Mutations in an antibody Fv modelled against a bacterial DUF5615 protein

The target is a bacterial DUF5615 domain-containing protein: MIKFLADENFNNQIVRGILRQNPDIDLVRVQDVNLSGFDDPTVLDWAAKQERIVLTHDVATMITFAYQRIQVGLSMPGLFEVSRRVPVGLAIEEIILIAECSLEGEWEGQVRFLPLR

The starting antibody Fv, numbered sequentially along each chain, is: VH: QVQLVQSGAEVKKPGSSVKVSCKASGGSFSEYPISWVRQAPGQGLEWMGGILPLADVTNYAQKFQGRVTITADESTSTAYMELSSLRSEDTAVYYCARNGFGIIGGYITGDASSFIWGQGTTVTVSS VL: QSALTQPASVSASPGQSITISCTGTSSDIGGNNSVSWYQQHPGKAPKLLIFDVSKRASGVSHRFSGSKSGNTASLTISGLQAEDEADYYCSSFIPDLKIVFGTGTKVTVL

Folding the sequences together gives this model.
């Protein structure tokens, strides 16, 4: 099952809703792993070493560093944006579906905007 | 090859607005960050703002916040920059530029070697 | 975000080498490899010379080279020629789609 890291500003209602519906999903927050206040290159590097897809509400803050990782041959397991306009229930359903249906490594090098449909 | 073609020169009065267009031809548009950069006579390059149309994300330099609006029309592959409340110090050449990397099919694709400038649009603000 | 600092001008004779510095912070230069260099002749749009710190753009002479140490990027022009007389700008692509440009350097060939 693929793993996630929610960035520091990711909506906690989404995180709690995901874990309530499927407690087997491996999702941690930046604040849970002592990365609060760390810059985006450090967060992306930690996520890559943990094989985690990053969840964010604003991909533009991270895209230059995601690009830089790929250009030097470093791993980028995935970067997913959920717009703040997306209803919390839809975001929860979409992330759970992705977690349950994706192959490991499927999202390597990808930046995706949820919902996928 | 991708080209960025900008609208023609404009002469404007103080207090008015200008809207400059930047049309991408021969390649992808909405998947790439597009920047607007200006250069006053004898001065350096100054970033005004940027847009990533695919993500519907726009950001502006603090200096221009409230006066600049950057938009994109994906059906025509055209970006726009509108600067309002013009002053004489807004006299400059205005460039659009496209980043060399974008998000194609979900993948970060390309590199900065494909960074492209438009030809520039001269805006003159005078009474 | 402050502009990247470059010397205002540099001059040298044909055949000599020059180096143009571009100094920023750990966030825009030191920890960021999205550093580019542009050449601009009068009345023309800028032209990309160097990207990702040290990679030459297609068709750019091997006389141009780029490097970075700490918070300073450098452009070196070896074997200076008359056509190298131009303005030179560095840039860094930073978060939120921003490009930070250097203050610019006028190169004069004596």
């Amino acid at each position: 099952m693929i793993k996630f890291l929610a960035d520091e500003n990711f909506n906690n209602q989404i995180v709690r809703g995901i874990l309530r519906q499927n407690p087997d999903i491996d999702l941690v927050r930046v604040q849970d792993v002592n990365l609060s206040g760390f810059d985006d290159p450090t967060v992306l590097d930690w996520a890559a070493k943990q094989e985690r897809i990053v969840l964010t509400h604003d991909v533009a803050t991270m895209i230059t560093f995601a690009y830089q990782r790929i250009q030097v041959g470093l791993s980028m397991p995935g970067l997913f944006e959920v717009s703040r306009r997306v209803p919390v229930g839809l975001a929860i359903e979409e992330i759970i579906l992705i977690a349950e249906c994706s192959l490991e490594g499927e999202w390597e090098g990808q930046v995706r905007f949820l919902p996928l449909r | 090859q991708v080209q960025l073609v900008q609208s023609g020169a404009e002469v404007k009065k103080p207090g008015s607005s200008v809207k400059v267009s930047c049309k991408a031809s021969g390649g992808s548009f909405s998947e790439y960050p597009i920047s607007w950069v200006r250069q006053a006579p004898g001065q350096g390059l100054e970033w005004m703002g940027g847009i990533l149309p695919l993500a519907d994300v726009t950001n502006y330099a603090q200096k221009f916040q409230g006066r600049v609006t950057i938009t994109a029309d994906e059906s025509t592959s055209t970006a726009y920059m509108e600067l309002s409340s013009l002053r004489s110090e807004d006299t400059a050449v205005y460039y659009c530029a496209r980043n060399g990397f974008g998000i194609i099919g979900g993948y970060i694709t390309g590199d900065a070697s494909s960074f492209i400038w438009g030809q520039g649009t001269t805006v003159t603000v005078s009474s | 975000q402050s502009a990247l600092t470059q010397p205002a001008s540099v001059s040298a004779s044909p055949g000599q080498s020059i180096t143009i510095s571009c100094t920023g912070t750990s966030s825009d230069i030191g920890g960021n490899n999205s550093v580019s260099w542009y050449q601009q002749h009068p009345g023309k749009a800028p032209k990309l010379l160097i990207f990702d710190v040290s990679k030459r753009a297609s068709g750019v002479s091997h006389r141009f080279s780029g490097s970075k140490s700490g918070n300073t990027a450098s452009l070196t022009i070896s074997g200076l020629q008359a056509e190298d007389e131009a303005d030179y700008y560095c840039s860094s692509f930073i978060p939120d789609l921003k490009i930070v440009f250097g203050t610019g350097t006028k190169v004069t060939v004596l």

No experimental measurements are used; all structures and binding effects are computational predictions.

The first design combines heavy-chain p.Gly106Met with light-chain p.Ser34Lys and p.Phe93Leu. The predicted outcome is a large loss of binding relative to the starting Fv, which serves as the baseline until a design improves on it. Originally, heavy-chain Gly106 in CDR-H3 forms a backbone-to-backbone hydrogen bond with target Val111, light-chain Ser34 hydrogen-bonds to target Gln68, and light-chain Phe93 rests against target Thr64. The variant cannot be placed reliably on the target, and no single mutation can be blamed.

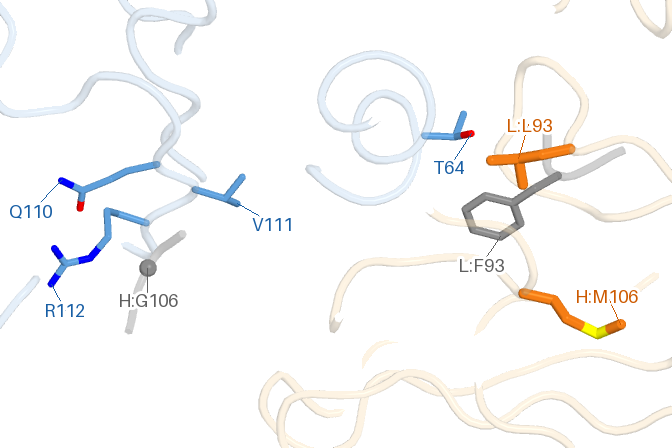
Heavy-chain p.Gly106Met and light-chain p.Phe93Leu are overlaid on the baseline pose, with old side chains in gray, new ones in orange, and target Thr64, Gln110, Val111 and Arg112 in blue. In every panel, a dashed line is a polar contact in that particular model; the text goes by what most predictions agree on, which may be fewer bonds.

After heavy-chain p.Gly106Ser alone, the modelled interface is plausibly far less stable. Serine keeps the backbone bond to target Val111 and adds a hydrogen bond to target Arg112, but contacts with target Thr61, Thr64 and Tyr67 are lost elsewhere. Glycine allows unusual backbone freedom, so replacing it may shift how this version of the loop sits, at a cost the extra bond does not repay.

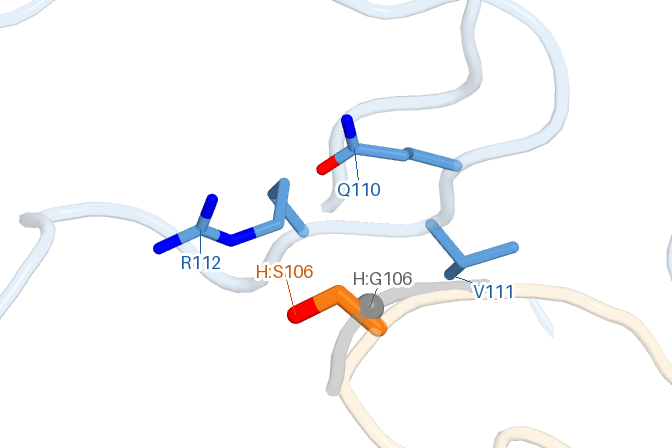
Heavy-chain p.Gly106Ser is shown beside target Gln110, Val111 and Arg112.

A design carrying heavy-chain p.Gly106Tyr with light-chain p.Phe93Val and p.Asp96Ser is compared with the baseline, and its predicted binding is judged far worse. The three original residues make backbone hydrogen bonds to target Val111, Thr64 and Ala60, respectively. No dependable arrangement emerges for the variant, so the fate of those bonds is unknown.

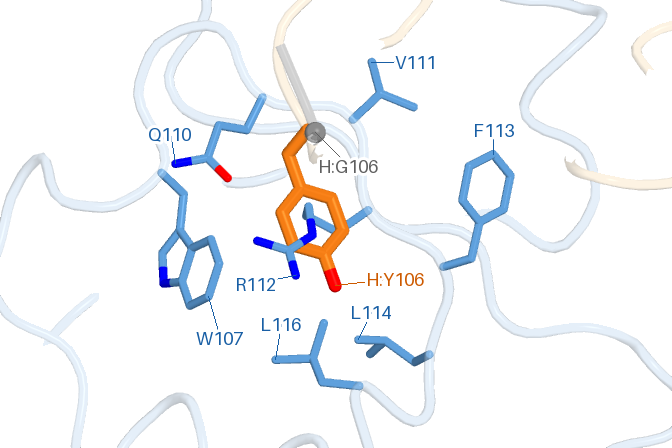
Heavy-chain p.Gly106Tyr is superimposed on the baseline pose near target Trp107, Val111, Arg112 and Phe113.

According to the model, heavy-chain p.Gly106Ser with light-chain p.Asn32Gly and p.Asp96Tyr likely diminishes binding greatly. Light-chain Asn32 hydrogen-bonds to target Gln68 in the baseline, and glycine offers no side chain in its place. The variant's position is too uncertain for its contacts to be read, and since the serine is already costly alone, the light-chain effects remain unresolved.

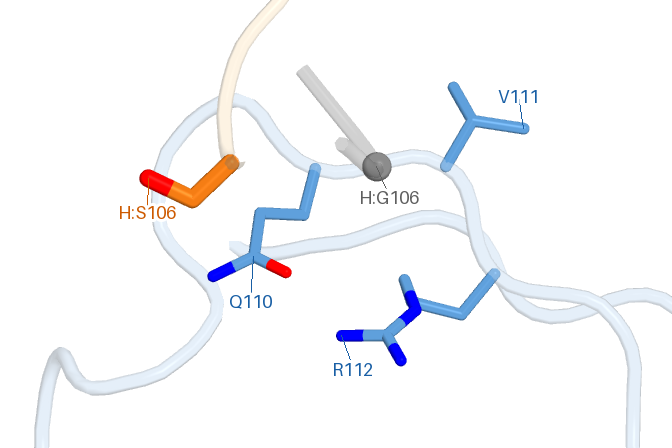
Heavy-chain p.Gly106Ser is overlaid on the baseline pose beside target Gln110, Val111 and Arg112.

Heavy-chain p.Tyr107Ser, in CDR-H3, registers as a predicted regression from the baseline. Tyrosine both lies against target Gln110 and hydrogen-bonds to it, whereas serine retains only a hydrogen bond. The light chain also loses bonds to target Thr64 and Tyr67. This suggests that a small polar group cannot replace the broad surface of the ring.

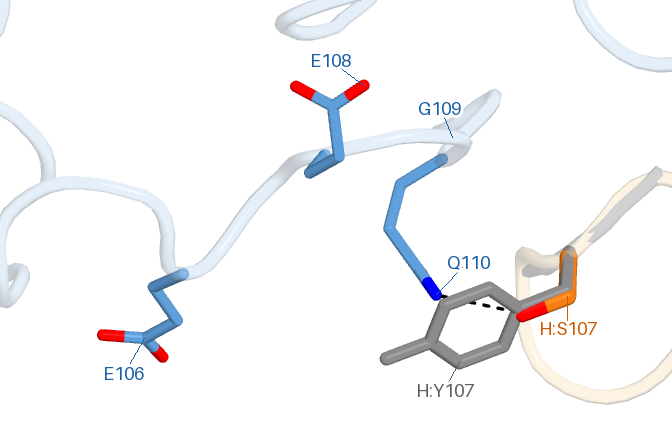
Heavy-chain p.Tyr107Ser is shown with target Glu108, Gly109 and Gln110.

The computed outcome of heavy-chain p.Val57Tyr, in CDR-H2, is a loss of binding. Valine only grazes target Ala60, while tyrosine packs against it. Nearby, light-chain Pro95 loses its packing with target Thr61, and light-chain Phe93 its backbone bond to target Thr64. The larger side chain may win its contact at the expense of the fit of CDR-L3.

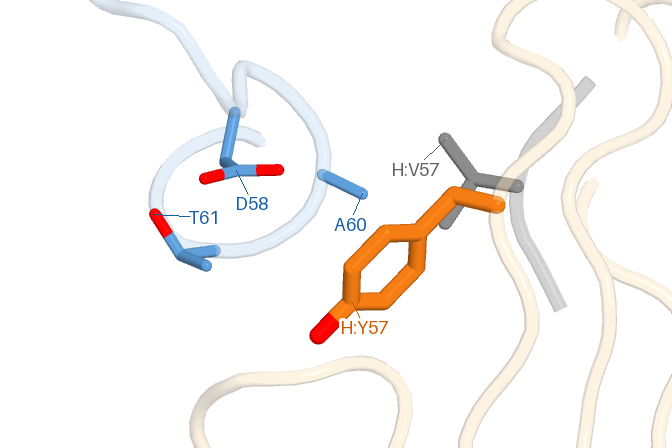
Heavy-chain p.Val57Tyr appears beside target Asp58, Ala60 and Thr61.

After heavy-chain p.Ala55Gly and p.Gly110Val together with light-chain p.Asp96Gly, the modelled interface is plausibly more stable, and this design becomes the baseline. Heavy-chain Val110 meets the ring of target Tyr67, which glycine scarcely reached, although heavy-chain Phe101 and Asp111 stop packing there. Light-chain Gly96 preserves the backbone bond to target Ala60 while removing a negative charge near target Asp58. Heavy-chain Gly55 gives up most of the contact with target Phe113. Hydrophobic packing and reduced repulsion could both help, but neither is isolated.

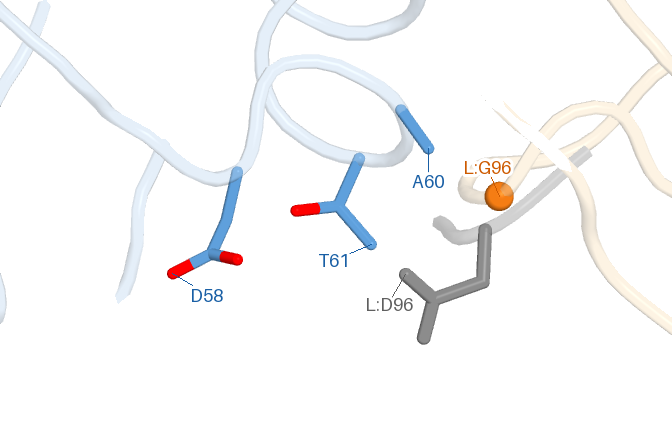
Light-chain p.Asp96Gly is shown with target Asp58, Ala60 and Thr61.

When heavy-chain p.Phe101Tyr and p.Gly106Pro are assessed together against the new baseline, predicted binding is judged roughly equivalent. The antibody, however, sits differently. Heavy-chain residue 101 leaves target Ile63 and only brushes target Gln71 and Val72. Proline, which has no backbone amide hydrogen, lies against target Pro41, Thr42 and Asp45 instead of bonding to target Val111. The result therefore says little about tolerance at the original site, and the pair is not retained.

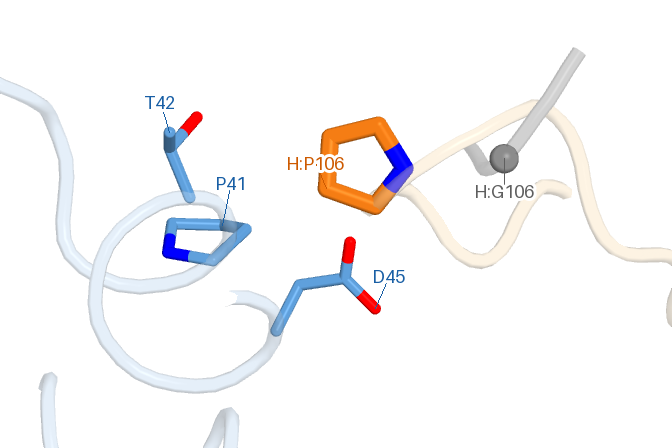
Heavy-chain p.Gly106Pro is shown near target Pro41, Thr42 and Asp45, with the baseline antibody overlaid on the new pose.

The model indicates that heavy-chain p.Val57Arg with light-chain p.Gly96Ala likely weakens binding substantially. Where valine made only slight contact with target Ala60, arginine forms a salt bridge with target Asp58. Alanine packs against target Ala60 and Thr61 but lacks glycine's backbone bond to the former. Either that lost bond or the bulk at heavy-chain position 57 might outweigh the favorable charge pair.

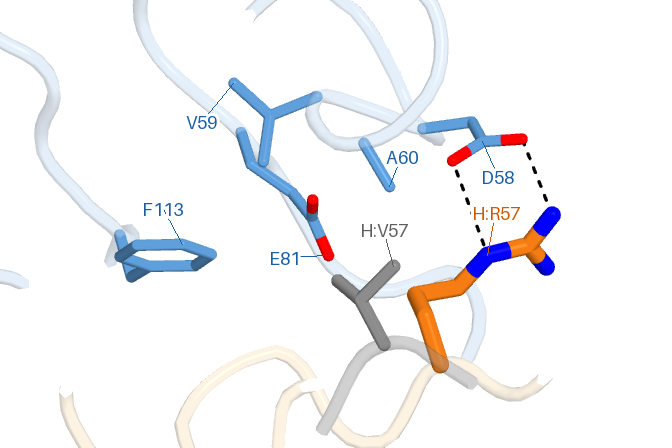
Heavy-chain p.Val57Arg appears among target Asp58, Val59, Ala60, Glu81 and Phe113.

Heavy-chain p.Tyr107Phe registers no real predicted change from the baseline, which keeps its tyrosine. Removing the hydroxyl eliminates the hydrogen bond to target Gln110, but the ring still covers target Gly109 and Gln110. Taken with the serine variant, which keeps a bond and fares worse, this implies that packing is the main contribution here.

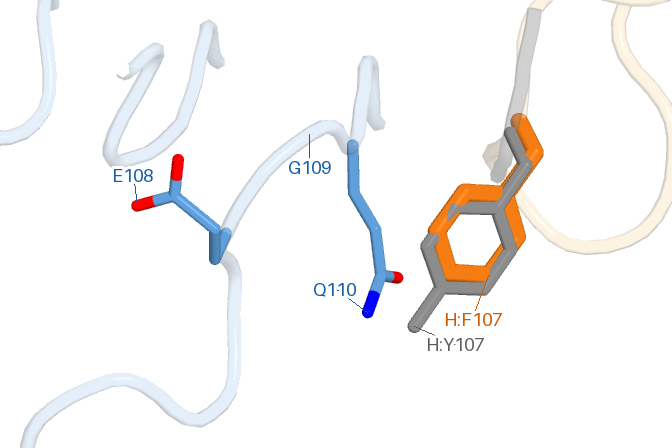
Heavy-chain p.Tyr107Phe is shown beside target Glu108, Gly109 and Gln110.

The expected outcome of heavy-chain p.Gly106His with light-chain p.Pro95Asn is a large loss of binding. In the baseline, the glycine bonds to target Val111 and the proline nestles against target Thr61, Thr64 and Phe65. The mutations add bulk to one loop and take a rigid, nonpolar ring from another, but without a reliable complex their separate effects cannot be traced.

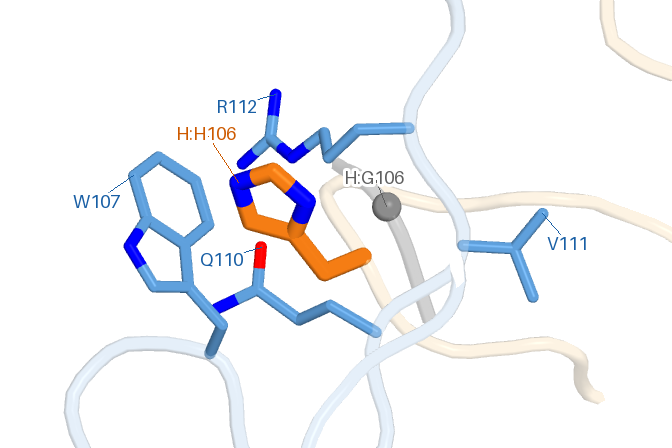
Heavy-chain p.Gly106His is superimposed on the baseline pose near target Trp107, Gln110, Val111 and Arg112.

With heavy-chain p.Phe101Tyr and p.Gly106Ser plus light-chain p.Ser34Phe, the interface is predicted to be far less stable. Beforehand, heavy-chain Phe101 packs against target Ile63, heavy-chain Gly106 bonds to target Val111, and light-chain Ser34 lightly contacts target Tyr67 and Gln71. The model settles on no trustworthy placement afterwards, so contacts cannot explain the result.

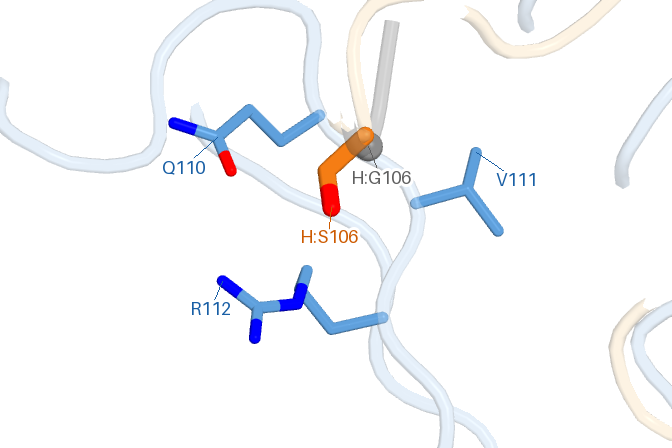
Heavy-chain p.Gly106Ser appears with target Gln110, Val111 and Arg112.

The design pairing heavy-chain p.Ile108Val with light-chain p.Ile94Leu is set against the baseline, and its computed binding is judged worse. Valine, one carbon smaller, still meets target Tyr67 and Val111 but no longer packs against target Ala66. Light-chain Leu94 gains a backbone bond to target Thr64, which isoleucine hardly touched. Poorer filling between the target's helix and strand is a possible cause, although the mutations are not tested separately.

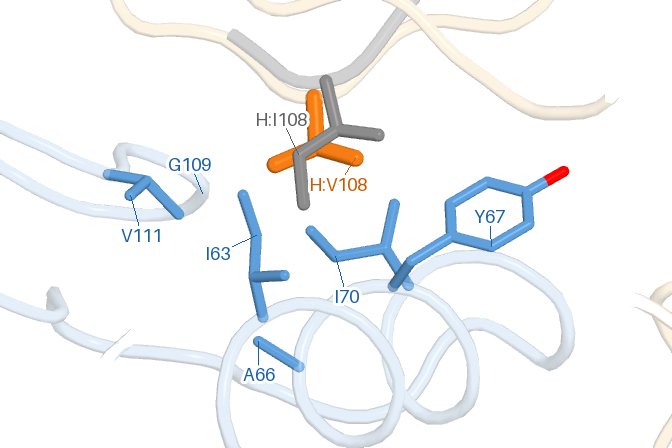
Heavy-chain p.Ile108Val is shown among target Ile63, Ala66, Tyr67, Ile70 and Val111.

According to the model, heavy-chain p.Asn99Asp with light-chain p.Asn32Phe likely enhances binding, and both enter the baseline. Light-chain Asn32 has by this stage only a marginal contact with target Gln68, whereas phenylalanine spreads across target Thr64, Phe65 and Gln68. Light-chain Gly31 gains a backbone bond to target Gln68, while light-chain Asp52 loses a bond to target Gln71. Covering the helix with an aromatic ring is a reasonable explanation. Heavy-chain residue 99 makes no persistent target contact in either form, but could contribute indirectly.

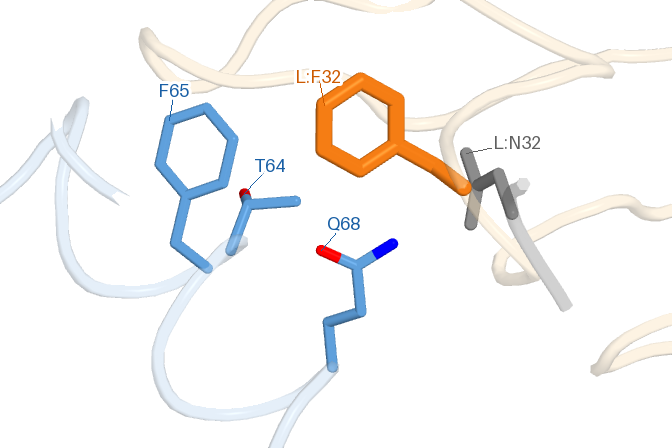
Light-chain p.Asn32Phe is shown with target Thr64, Phe65 and Gln68.

Heavy-chain p.Gly106Trp registers as a large predicted regression from the baseline. Tryptophan maintains the backbone bond to target Val111 and adds packing against target Arg112. However, heavy-chain Gly105 loses its backbone bond to that arginine, and heavy-chain Leu52 its packing with target Phe113. The bulky ring may be accommodated only by loosening neighboring contacts along the target strand.

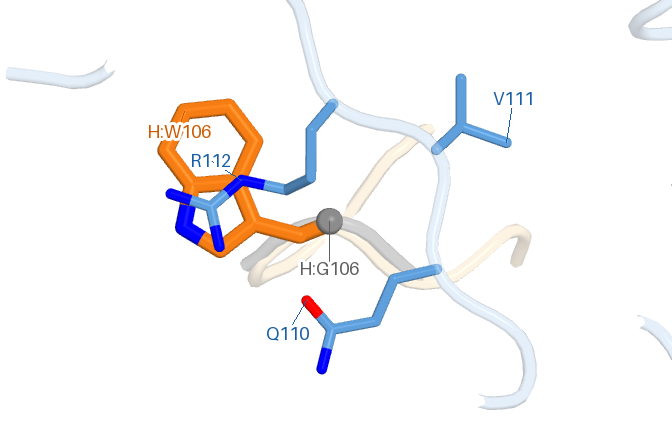
Heavy-chain p.Gly106Trp appears beside target Gln110, Val111 and Arg112.

The predicted outcome of light-chain p.Asn33Ser, in CDR-L1, is a gain in binding, and the mutation is carried forward. Asparagine only skims target Gln71, while the shorter serine hydrogen-bonds to it. Elsewhere, heavy-chain Asp56 gains a bond to target Ser83, and heavy-chain Val57 and Ile103 gain packing with target Asp58 and Ile63, respectively. A contact with each of target Ala66 and Tyr67 is lost, so the benefit may reflect a wider resettling as well as the new bond.

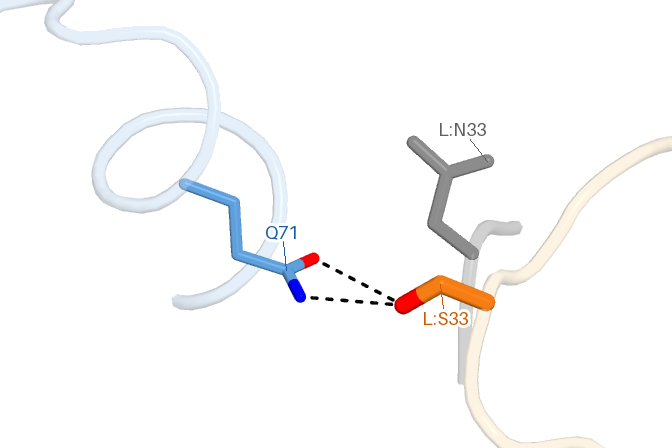
Light-chain p.Asn33Ser is shown beside target Gln71.

After heavy-chain p.Gly106Ser and p.Ile108Leu, the modelled interface is plausibly about as stable as before, and the baseline stands. Serine preserves the backbone bond to target Val111. Leucine keeps isoleucine's contacts with target Ile63, Tyr67 and Val111 and extends to target Ala66 and Ile70, while heavy-chain Asp56 loses its links to target Ser83 and Arg85. Fuller hydrophobic packing may offset a cost of serine, or this baseline may tolerate serine better than the starting Fv does.

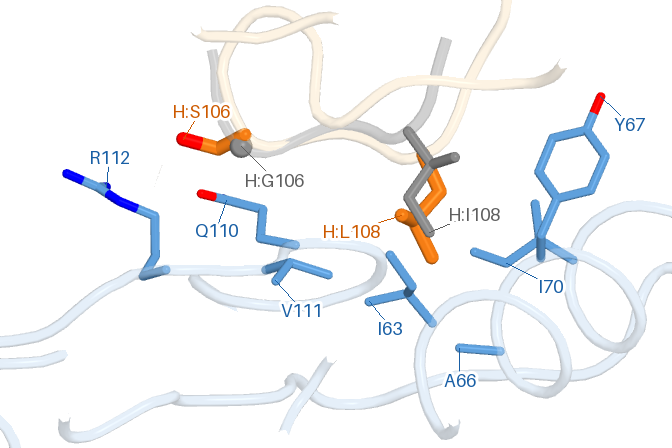
Heavy-chain p.Ile108Leu and p.Gly106Ser are shown with target Ile63, Ala66, Tyr67, Ile70, Val111 and Arg112.

The best design overall carries heavy-chain p.Ala55Gly, p.Asn99Asp and p.Gly110Val with light-chain p.Asn32Phe, p.Asn33Ser and p.Asp96Gly. It is predicted to bind far better than the starting Fv, and its interface is modelled with confidence.

Its sequence is: VH: QVQLVQSGAEVKKPGSSVKVSCKASGGSFSEYPISWVRQAPGQGLEWMGGILPLGDVTNYAQKFQGRVTITADESTSTAYMELSSLRSEDTAVYYCARDGFGIIGGYITVDASSFIWGQGTTVTVSS VL: QSALTQPASVSASPGQSITISCTGTSSDIGGFSSVSWYQQHPGKAPKLLIFDVSKRASGVSHRFSGSKSGNTASLTISGLQAEDEADYYCSSFIPGLKIVFGTGTKVTVL

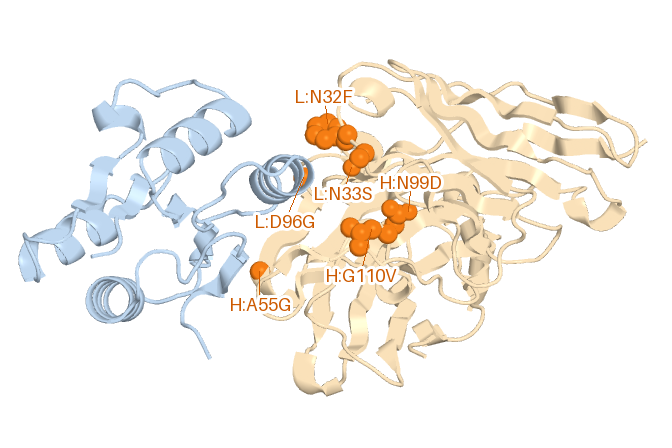
The whole final complex is shown with the target in pale blue, the antibody in pale orange, and side chains that differ from the start as orange spheres.

The predictions favor a binder that follows the target strand from Gln110 to Phe113 while covering the target helix from Thr61 to Gln71. Along the strand, heavy-chain Gly105 and Gly106 supply backbone hydrogen bonds, heavy-chain position 107 prefers an aromatic ring, and heavy-chain Leu52, Leu54 and Ile103 pack against target Phe113. On the helix, hydrophobic side chains at heavy-chain positions 101, 103, 108 and 110 cover target Ile63 and Tyr67, with isoleucine or possibly leucine suited to position 108. The favored light chain adds Pro95, an aromatic ring at position 32 and a small hydrogen-bonding residue at position 33. In the target's loops, Arg85 pairs with heavy-chain Asp56, and Ala60 bonds to light-chain Gly96, which places no negative charge near target Asp58. The preferences at heavy-chain positions 108 and 110 and light-chain positions 32, 95 and 96 rest on combined mutations and are less certain.

The predictions disfavor large residues at heavy-chain position 57, loss of the ring at heavy-chain position 107 and, above all, bulk at heavy-chain position 106, where even serine is at best neutral in combination. An added hydrogen bond, salt bridge or packing contact does not by itself improve predicted binding, and it has to be weighed against the contacts it displaces.